Designing a nanobody against a TMV resistance protein N-like target

How can a nanobody cover exposed aromatic rings while also satisfying the polar groups around them? That is the problem posed by this site, a patch of helices and loops on the TMV resistance protein N-like of Cryptomeria japonica. Every structure and binding effect described here is computed, not measured.

The target sequence, possibly a single domain: MARPNGPFGKIMPPSSSTTIKSVWYDVFINHRGPDTKQTLAASIYSALKPLGVEVFLDEPELQLGDSIPFELQYAITTSFLHIVILSPRYAESTWCLQELSLMLKTGQKVILVFYNVDISDIRYIKGNYAKAFSKHEAQARYTSQMLEEWKMALQTVSFFKDHTVNNEE

The starting nanobody: EVQLVESGGGLVQPGGSLRLSCVGSGRFLSAYFVGWYRQAPGQEPEFLARIFSDGDTNYADSVKGRFTISRDLAKSTVYLQMDYLKPEDTAVYYCNAGFLRSRESAWGQGTQVTVSS

The two are predicted to dock like this:
């Protein structure tokens, strides 16, 4: 390699400029949009924006490709705070699972919201979560190691002490 | 514009200490925050610490109590004091500055820290 890569794998120009045209956010909201977009996630977004808090709210209904793009990776890694909304069909979104796995590696603060789910279903991969992983295994788009990493990430966050439970009807 | 240059990396024995420096130019002193990240080979970048324009600090749990971020505004410099270093702290360390109005950020080129016998 002629030059070292910078963070996130980018090749850094030698001392000419270090400003990367990247935007940082205060808060990253990880959620499955169809479960939460019109309810809890929208409420959090609407409460924060007037306070001058810059919020990244993903558009999961527009998921493209099998892997999260650089812009999402950058936003996740550089945000000061992650809010993870674990909803009934959350594990159906492989993008949400990939984002969750990355969040746990960054060392930034994470706040969990268990939204209309039983924590034991997340901790032990039951119910809708078991169904979601069965579908991912059957589709074989991701390795068994990746699926196990995602299950481990869900188990890890299910034991976080800093969380909120929200059960709306 | 802004340029950031890290220095102070090197080889150190386990249990040792290093102080990294991030020297900034241009509008560096206007930064809303300056912080430190590290990246080991094959790993994702990890947040370590940041200092805001009002002097408040944040630390990752993994380094709290061992690492201290500080600044010297007269020298346009932000420091990361690293104590009780472990082999797991081996990585390239990057300085990062963010600006409130533009929401743009800047990164330095990185400095290598190696903790080994």
């Amino acid at each position: 390699m002629a030059r070292p890569n910078g963070p996130f794998g980018k090749i850094m120009p030698p001392s000419s400029s270090t400003t990367i045209k990247s935007v940082w956010y205060d808060v990253f909201i990880n959620h499955r949009g169809p479960d939460t977009k019109q309810t809890l996630a929208a409420s959090i977004y609407s409460a924060l924006k007037p306070l001058g808090v810059e919020v990244f709210l993903d558009e999961p209904e527009l998921q493209l490709g099998d892997s999260i793009p650089f812009e999402l990776q950058y936003a996740i890694t550089t945000s000061f705070l992650h809010i993870v909304i674990l909803s009934p069909r959350y594990a159906e979104s492989t993008w949400c699972l990939q984002e969750l796995s990355l969040m746990l590696k960054t060392g930034q603060k994470v706040i969990l919201v268990f939204y209309n789910v039983d924590i034991s279903d997340i901790r032990y991969i039951k119910g809708n979560y078991a169904k979601a992983f069965s579908k991912h295994e059957a589709q074989a788009r991701y390795t068994s190691q990746m699926l196990e990493e995602w299950k481990m990430a869900l188990q890890t966050v299910s034991f976080f002490k800093d969380h909120t439970v929200n059960n709306e009807e | 514009e802004v340029q950031l240059v890290e220095s102070g990396g090197g080889l150190v024995q386990p249990g040792g200490s290093l102080r990294l420096s991030c020297v900034g130019s241009g509008r560096f002193l206007s930064a809303y925050f300056v912080g430190w990240y590290r990246q080991a080979p094959g790993q994702e970048p990890e947040f370590l610490a940041r200092i805001f324009s009002d002097g408040d600090t944040n630390y990752a749990d993994s380094v709290k109590g061992r690492f201290t971020i500080s600044r010297d505004l007269a020298k346009s410099t932000v420091y990361l004091q690293m104590d009780y270093l472990k082999p797991e702290d081996t990585a390239v360390y990057y300085c990062n500055a963010g600006f409130l109005r533009s929401r743009e950020s800047a990164w330095g080129q990185g400095t290598q820290v190696t903790v080994s016998s």

Numbering runs sequentially along each chain, without an antibody scheme. The nanobody binds through its framework and three loops, CDR1 to CDR3. Each mutant is made from and compared with the reference, the best design so far.

Q: Does predicted binding rise after Phe52→Ile and Tyr59→Asp, both in CDR2?

A: Yes, it rises. Ile52 rests on target Phe80 as the old ring did, so an aliphatic side chain seems sufficient. Asp59 grazes target Lys105 and Thr106, whereas tyrosine had no steady partner. The pose shifts: binder Phe33 gains target Thr78 and binder Tyr37 gains Tyr74 and a hydrogen bond to Thr77, while a few contacts elsewhere disappear. Neither edit can take sole credit, and both enter the reference.

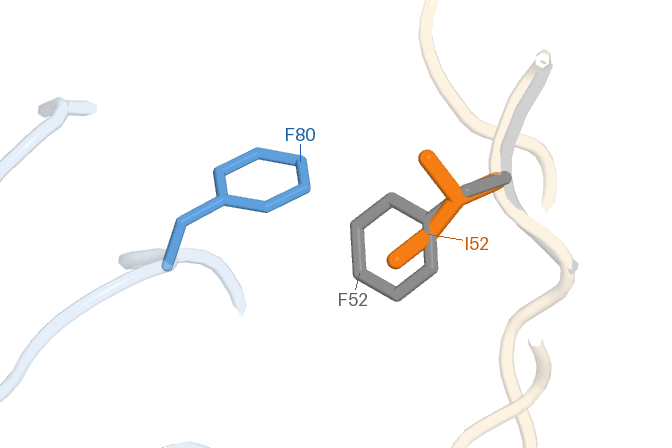
Phe52→Ile beside target Phe80, with the old binder laid onto the new pose, the old side chain gray, the new one orange and the target blue. Here and below, any dashes link polar atoms that lie close in one sampled model; the description keeps to bonds found in a majority of the models.

Q: Do Tyr32→Asn in CDR1 and Gly98→Gln in CDR3 favour binding or disfavour it?

A: They strongly disfavour it in the model, and no reliable pose emerges. Tyr32 lay against target Trp24 and Phe80, while Gly98 just brushed Trp24. Asparagine may be too short to cover those rings, or glutamine may crowd the space glycine left.

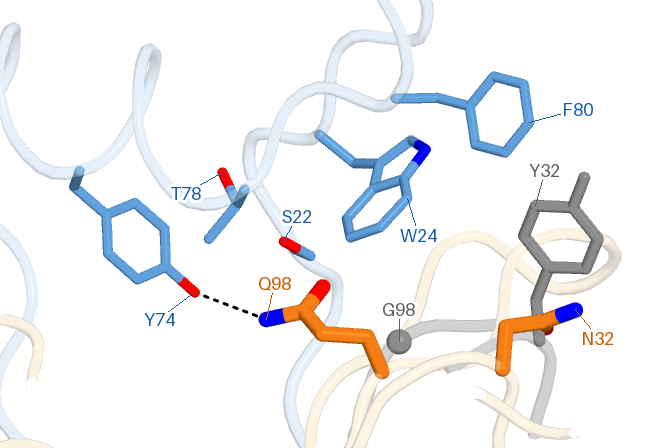
Tyr32→Asn and Gly98→Gln near target Trp24 and Phe80.

Q: How do Gly98→Asp and Ser105→Glu, both in CDR3, affect affinity?

A: Predicted affinity drops sharply, and the binder cannot be placed with confidence. Ser105 hydrogen-bonded to target Ser22 and Tyr74. Glutamate is longer and cannot donate a side-chain hydrogen bond, and aspartate brings charge close to Trp24. Either could be responsible.

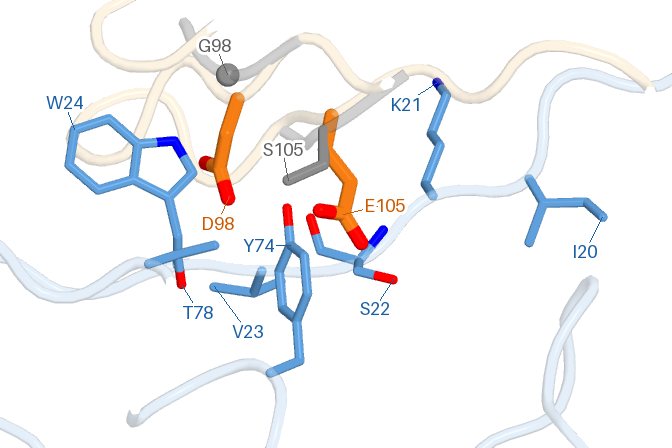
Gly98→Asp and Ser105→Glu laid onto the earlier pose, near target Ser22, Trp24 and Tyr74.

Q: Does the mutant with Leu29→Ser in CDR1 and Leu100→Val in CDR3 hold the target more tightly?

A: Seemingly yes, by prediction. Position 29 has no steady contact before or after, and Val100 touches target Trp24 less than leucine did, so the local contacts do not explain the gain. Elsewhere, the backbones of binder Pro45 and Phe47 replace Glu44 in hydrogen-bonding to target Gln73, and binder Arg50 gains a bond to the Thr77 backbone. Both edits join the reference.

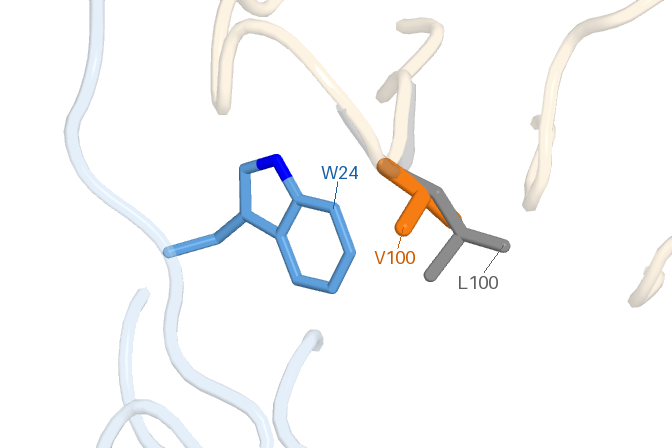
Leu100→Val beside target Trp24.

Q: Would the CDR1 mutant Phe33→Ile bind more weakly than the reference, or more strongly?

A: Far more weakly, the model suggests, with no dependable pose. Phe33 packed against target Trp24 and Thr78. Isoleucine is also hydrophobic, but it probably lacks the flat face and reach needed here.

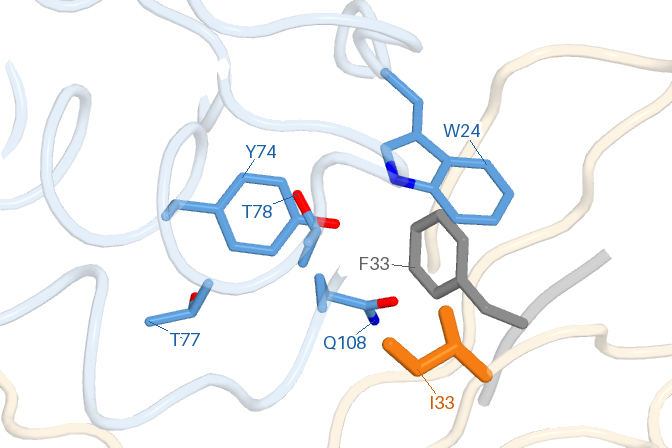
Phe33→Ile near target Trp24 and Thr78.

Q: Does predicted binding rise after Arg103→Asp and Glu104→Pro in CDR3?

A: No, it falls steeply, and the pose becomes uncertain. Arg103 lay against target Trp24 and Glu54 and formed a salt bridge with Asp26; Glu104 formed another with target Lys21. The edits remove both charge pairs, likely put an acid among acids, and may bend the loop.

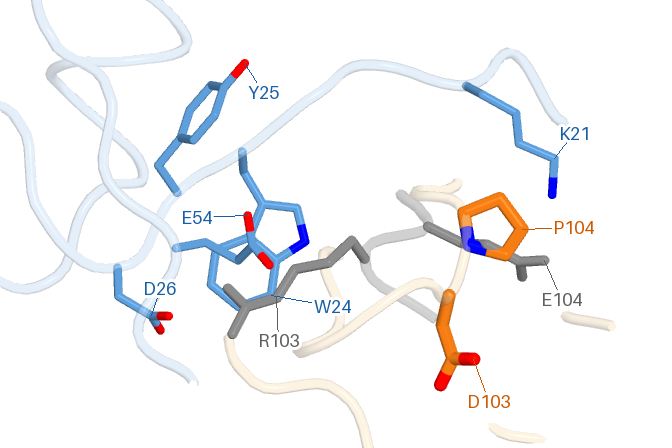
Arg103→Asp and Glu104→Pro laid onto the earlier pose, near target Lys21, Asp26 and Glu54.

Q: Do Glu104→Asn and Ser105→Leu favour binding or disfavour it?

A: They disfavour it in the model, and the binder adopts a different pose. Asn104 has no steady partner in place of the bridge to target Lys21. Leu105 gives up serine's hydrogen bonds to Ser22 and Tyr74 and meets target Met12 instead. That greasy contact apparently fails to repay the polar losses.

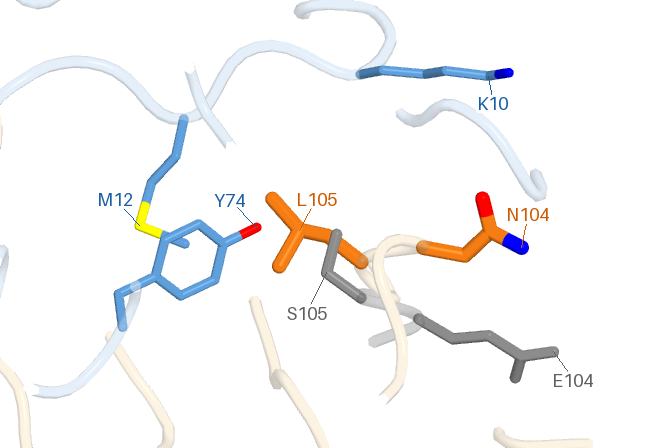
Glu104→Asn and Ser105→Leu near target Met12 and Tyr74, with the old binder laid onto the new pose.

Q: How does Arg103→Leu alone affect affinity?

A: Predicted affinity decreases greatly, leaving no trustworthy pose. Leucine could imitate arginine's packing on target Trp24, but cannot pair with Asp26. This single edit suggests that the long, positive side chain matters.

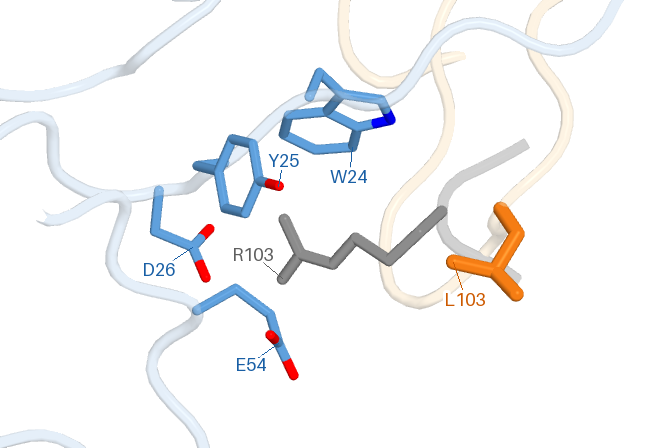
Arg103→Leu laid onto the earlier pose, near target Trp24, Asp26 and Glu54.

Q: Does the CDR2 mutant with Arg50→Ile and Asp59→Trp hold the target more tightly?

A: Seemingly not; its predicted grip loosens drastically and its placement is unclear. Arg50 hydrogen-bonded to the backbone of target Thr77, Thr78 and Ser79, which isoleucine's side chain cannot do. Asp59 only skimmed target Lys105 to Gly107, where tryptophan's bulk may add a second problem.

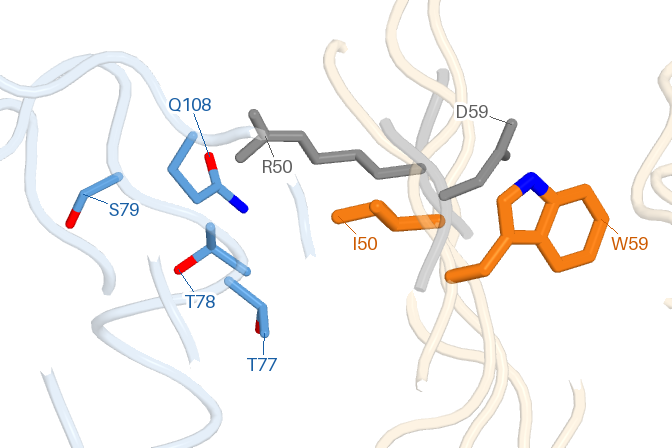
Arg50→Ile and Asp59→Trp, with target Thr77, Thr78, Ser79 and Gln108.

Q: Would Arg50→Asn alone bind more weakly than the reference, or more strongly?

A: Much more weakly, by prediction, and no convincing pose appears. Asparagine can donate hydrogen bonds, but is short and neutral. Arginine's reach and charge probably suit the backbone oxygens at this end of the target's helix.

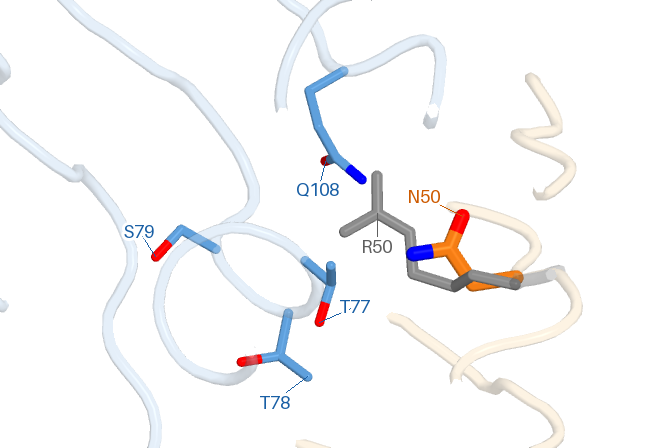
Arg50→Asn near target Thr77, Thr78 and Ser79.

Q: Does predicted binding rise after Phe33→Leu and Ser105→Leu?

A: No, it falls heavily, without a settled pose. The binder loses both the ring against target Trp24 and Thr78 and the hydroxyl serving Ser22 and Tyr74. Leu105 appeared in a milder setback earlier, which casts suspicion on Leu33 without isolating it.

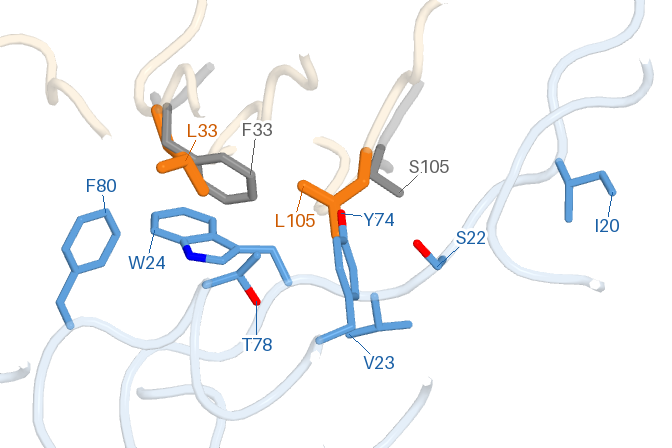
Phe33→Leu and Ser105→Leu near target Ser22, Trp24, Tyr74 and Thr78.

Q: Do Phe33→Trp and Ser105→Glu favour binding or disfavour it?

A: They strongly disfavour it, the model says, and the pose is unresolved. Tryptophan keeps an aromatic ring for target Trp24, though a larger one, while glutamate again replaces the serine bonded to Ser22 and Tyr74. Both Glu105 mutants fare badly, so it is a plausible culprit.

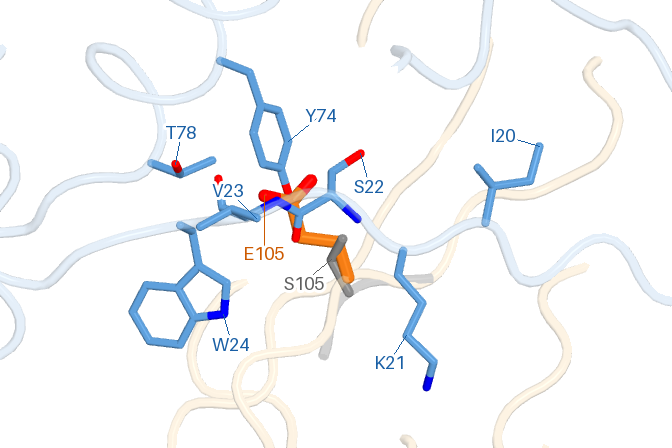
Ser105→Glu laid onto the earlier pose, near target Ser22 and Tyr74.

Q: How do Phe99→Tyr and Arg103→Leu in CDR3 affect affinity?

A: Predicted affinity decreases steeply, with no credible pose. Phe99 bonded to target Trp24 through its backbone, which tyrosine could also do. Leu103 forfeits the Asp26 salt bridge and is very damaging alone, so we learn little about Tyr99.

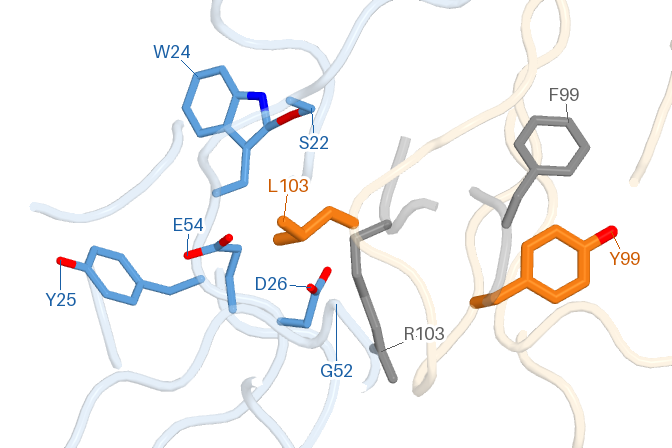
Phe99→Tyr and Arg103→Leu near target Trp24, Asp26 and Glu54.

Q: Does the Tyr32→Lys mutant hold the target more tightly?

A: Seemingly yes, in the model. In the current reference Tyr32 packs only on target Trp24; Lys32 reaches Phe80 too, and neighbouring Phe33 also gains Phe80. Lysine's flexible chain may lie along the rings, with its charge attracted to their faces. This mutant becomes the reference.

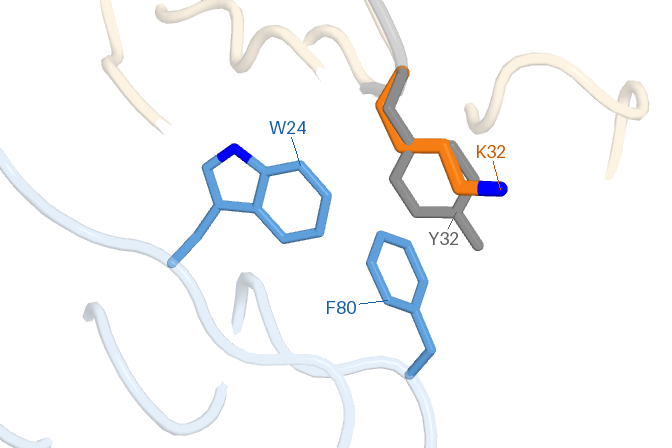
Tyr32→Lys beside target Trp24 and Phe80.

Q: Would Phe33→Ser bind more weakly than the reference, or more strongly?

A: Far more weakly, by prediction, and no firm pose remains. Phe33 now touches target Trp24, Thr78 and Phe80, and small, polar serine presumably leaves that surface uncovered.

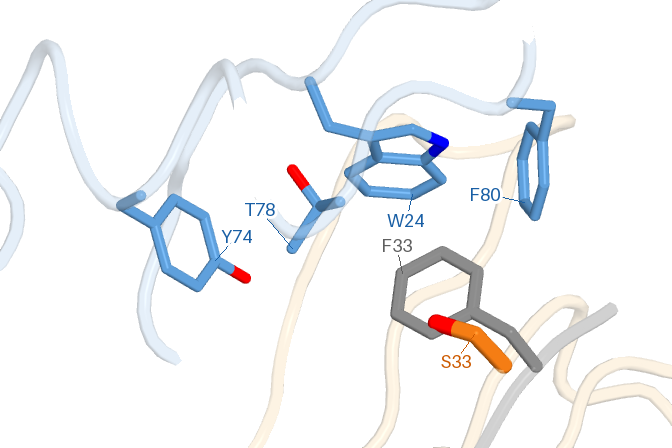
Phe33→Ser near target Trp24, Thr78 and Phe80.

Q: Does predicted binding rise after Lys32→Arg and Phe33→Trp?

A: No, it stays about flat, and the reference stands. Arg32 keeps target Trp24 and Phe80, and Trp33 keeps both along with Thr78. A long cation and an aromatic ring seem to preserve the fit. Tolerance of Trp33 here adds to the suspicion of Glu105, although the surrounding sequence differs.

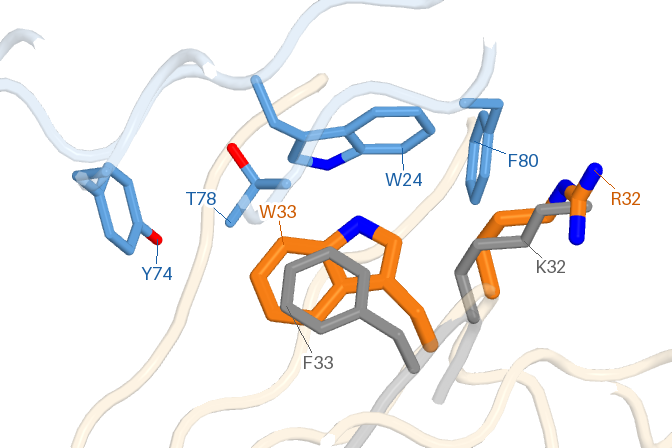
Lys32→Arg and Phe33→Trp near target Trp24, Thr78 and Phe80.

The best design overall carries Leu29→Ser, Tyr32→Lys, Phe52→Ile, Tyr59→Asp and Leu100→Val. It is predicted to bind far better than the start, with a confidently modelled interface.

Its sequence: EVQLVESGGGLVQPGGSLRLSCVGSGRFSSAKFVGWYRQAPGQEPEFLARIISDGDTNDADSVKGRFTISRDLAKSTVYLQMDYLKPEDTAVYYCNAGFVRSRESAWGQGTQVTVSS

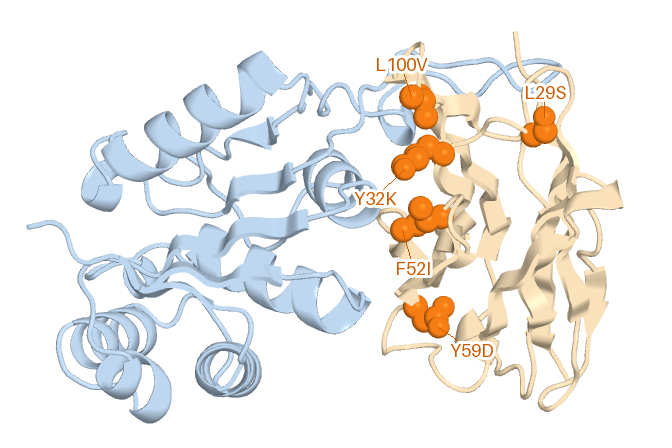
The final complex, with the target pale blue, the binder pale orange and the changed side chains as orange spheres.

So what does this target want? The predictions favour covering its Trp24 and Phe80 with a long cation at binder position 32 and an aromatic ring at 33, with isoleucine sufficient at 52. They favour Arg50 for the target backbone around Thr77 to Ser79, and Arg103 for target Asp26. Binder Gly98, Glu104 and Ser105 also look worth keeping, though each was changed only alongside another edit. Framework residues Tyr37, Pro45, Phe47 and Trp107, never edited, supply further packing around target Phe8, Phe70, Tyr74 and Thr77. The predictions argue against a non-aromatic residue at 33, a shorter, neutral replacement for either arginine, and probably bulk or charge at 105.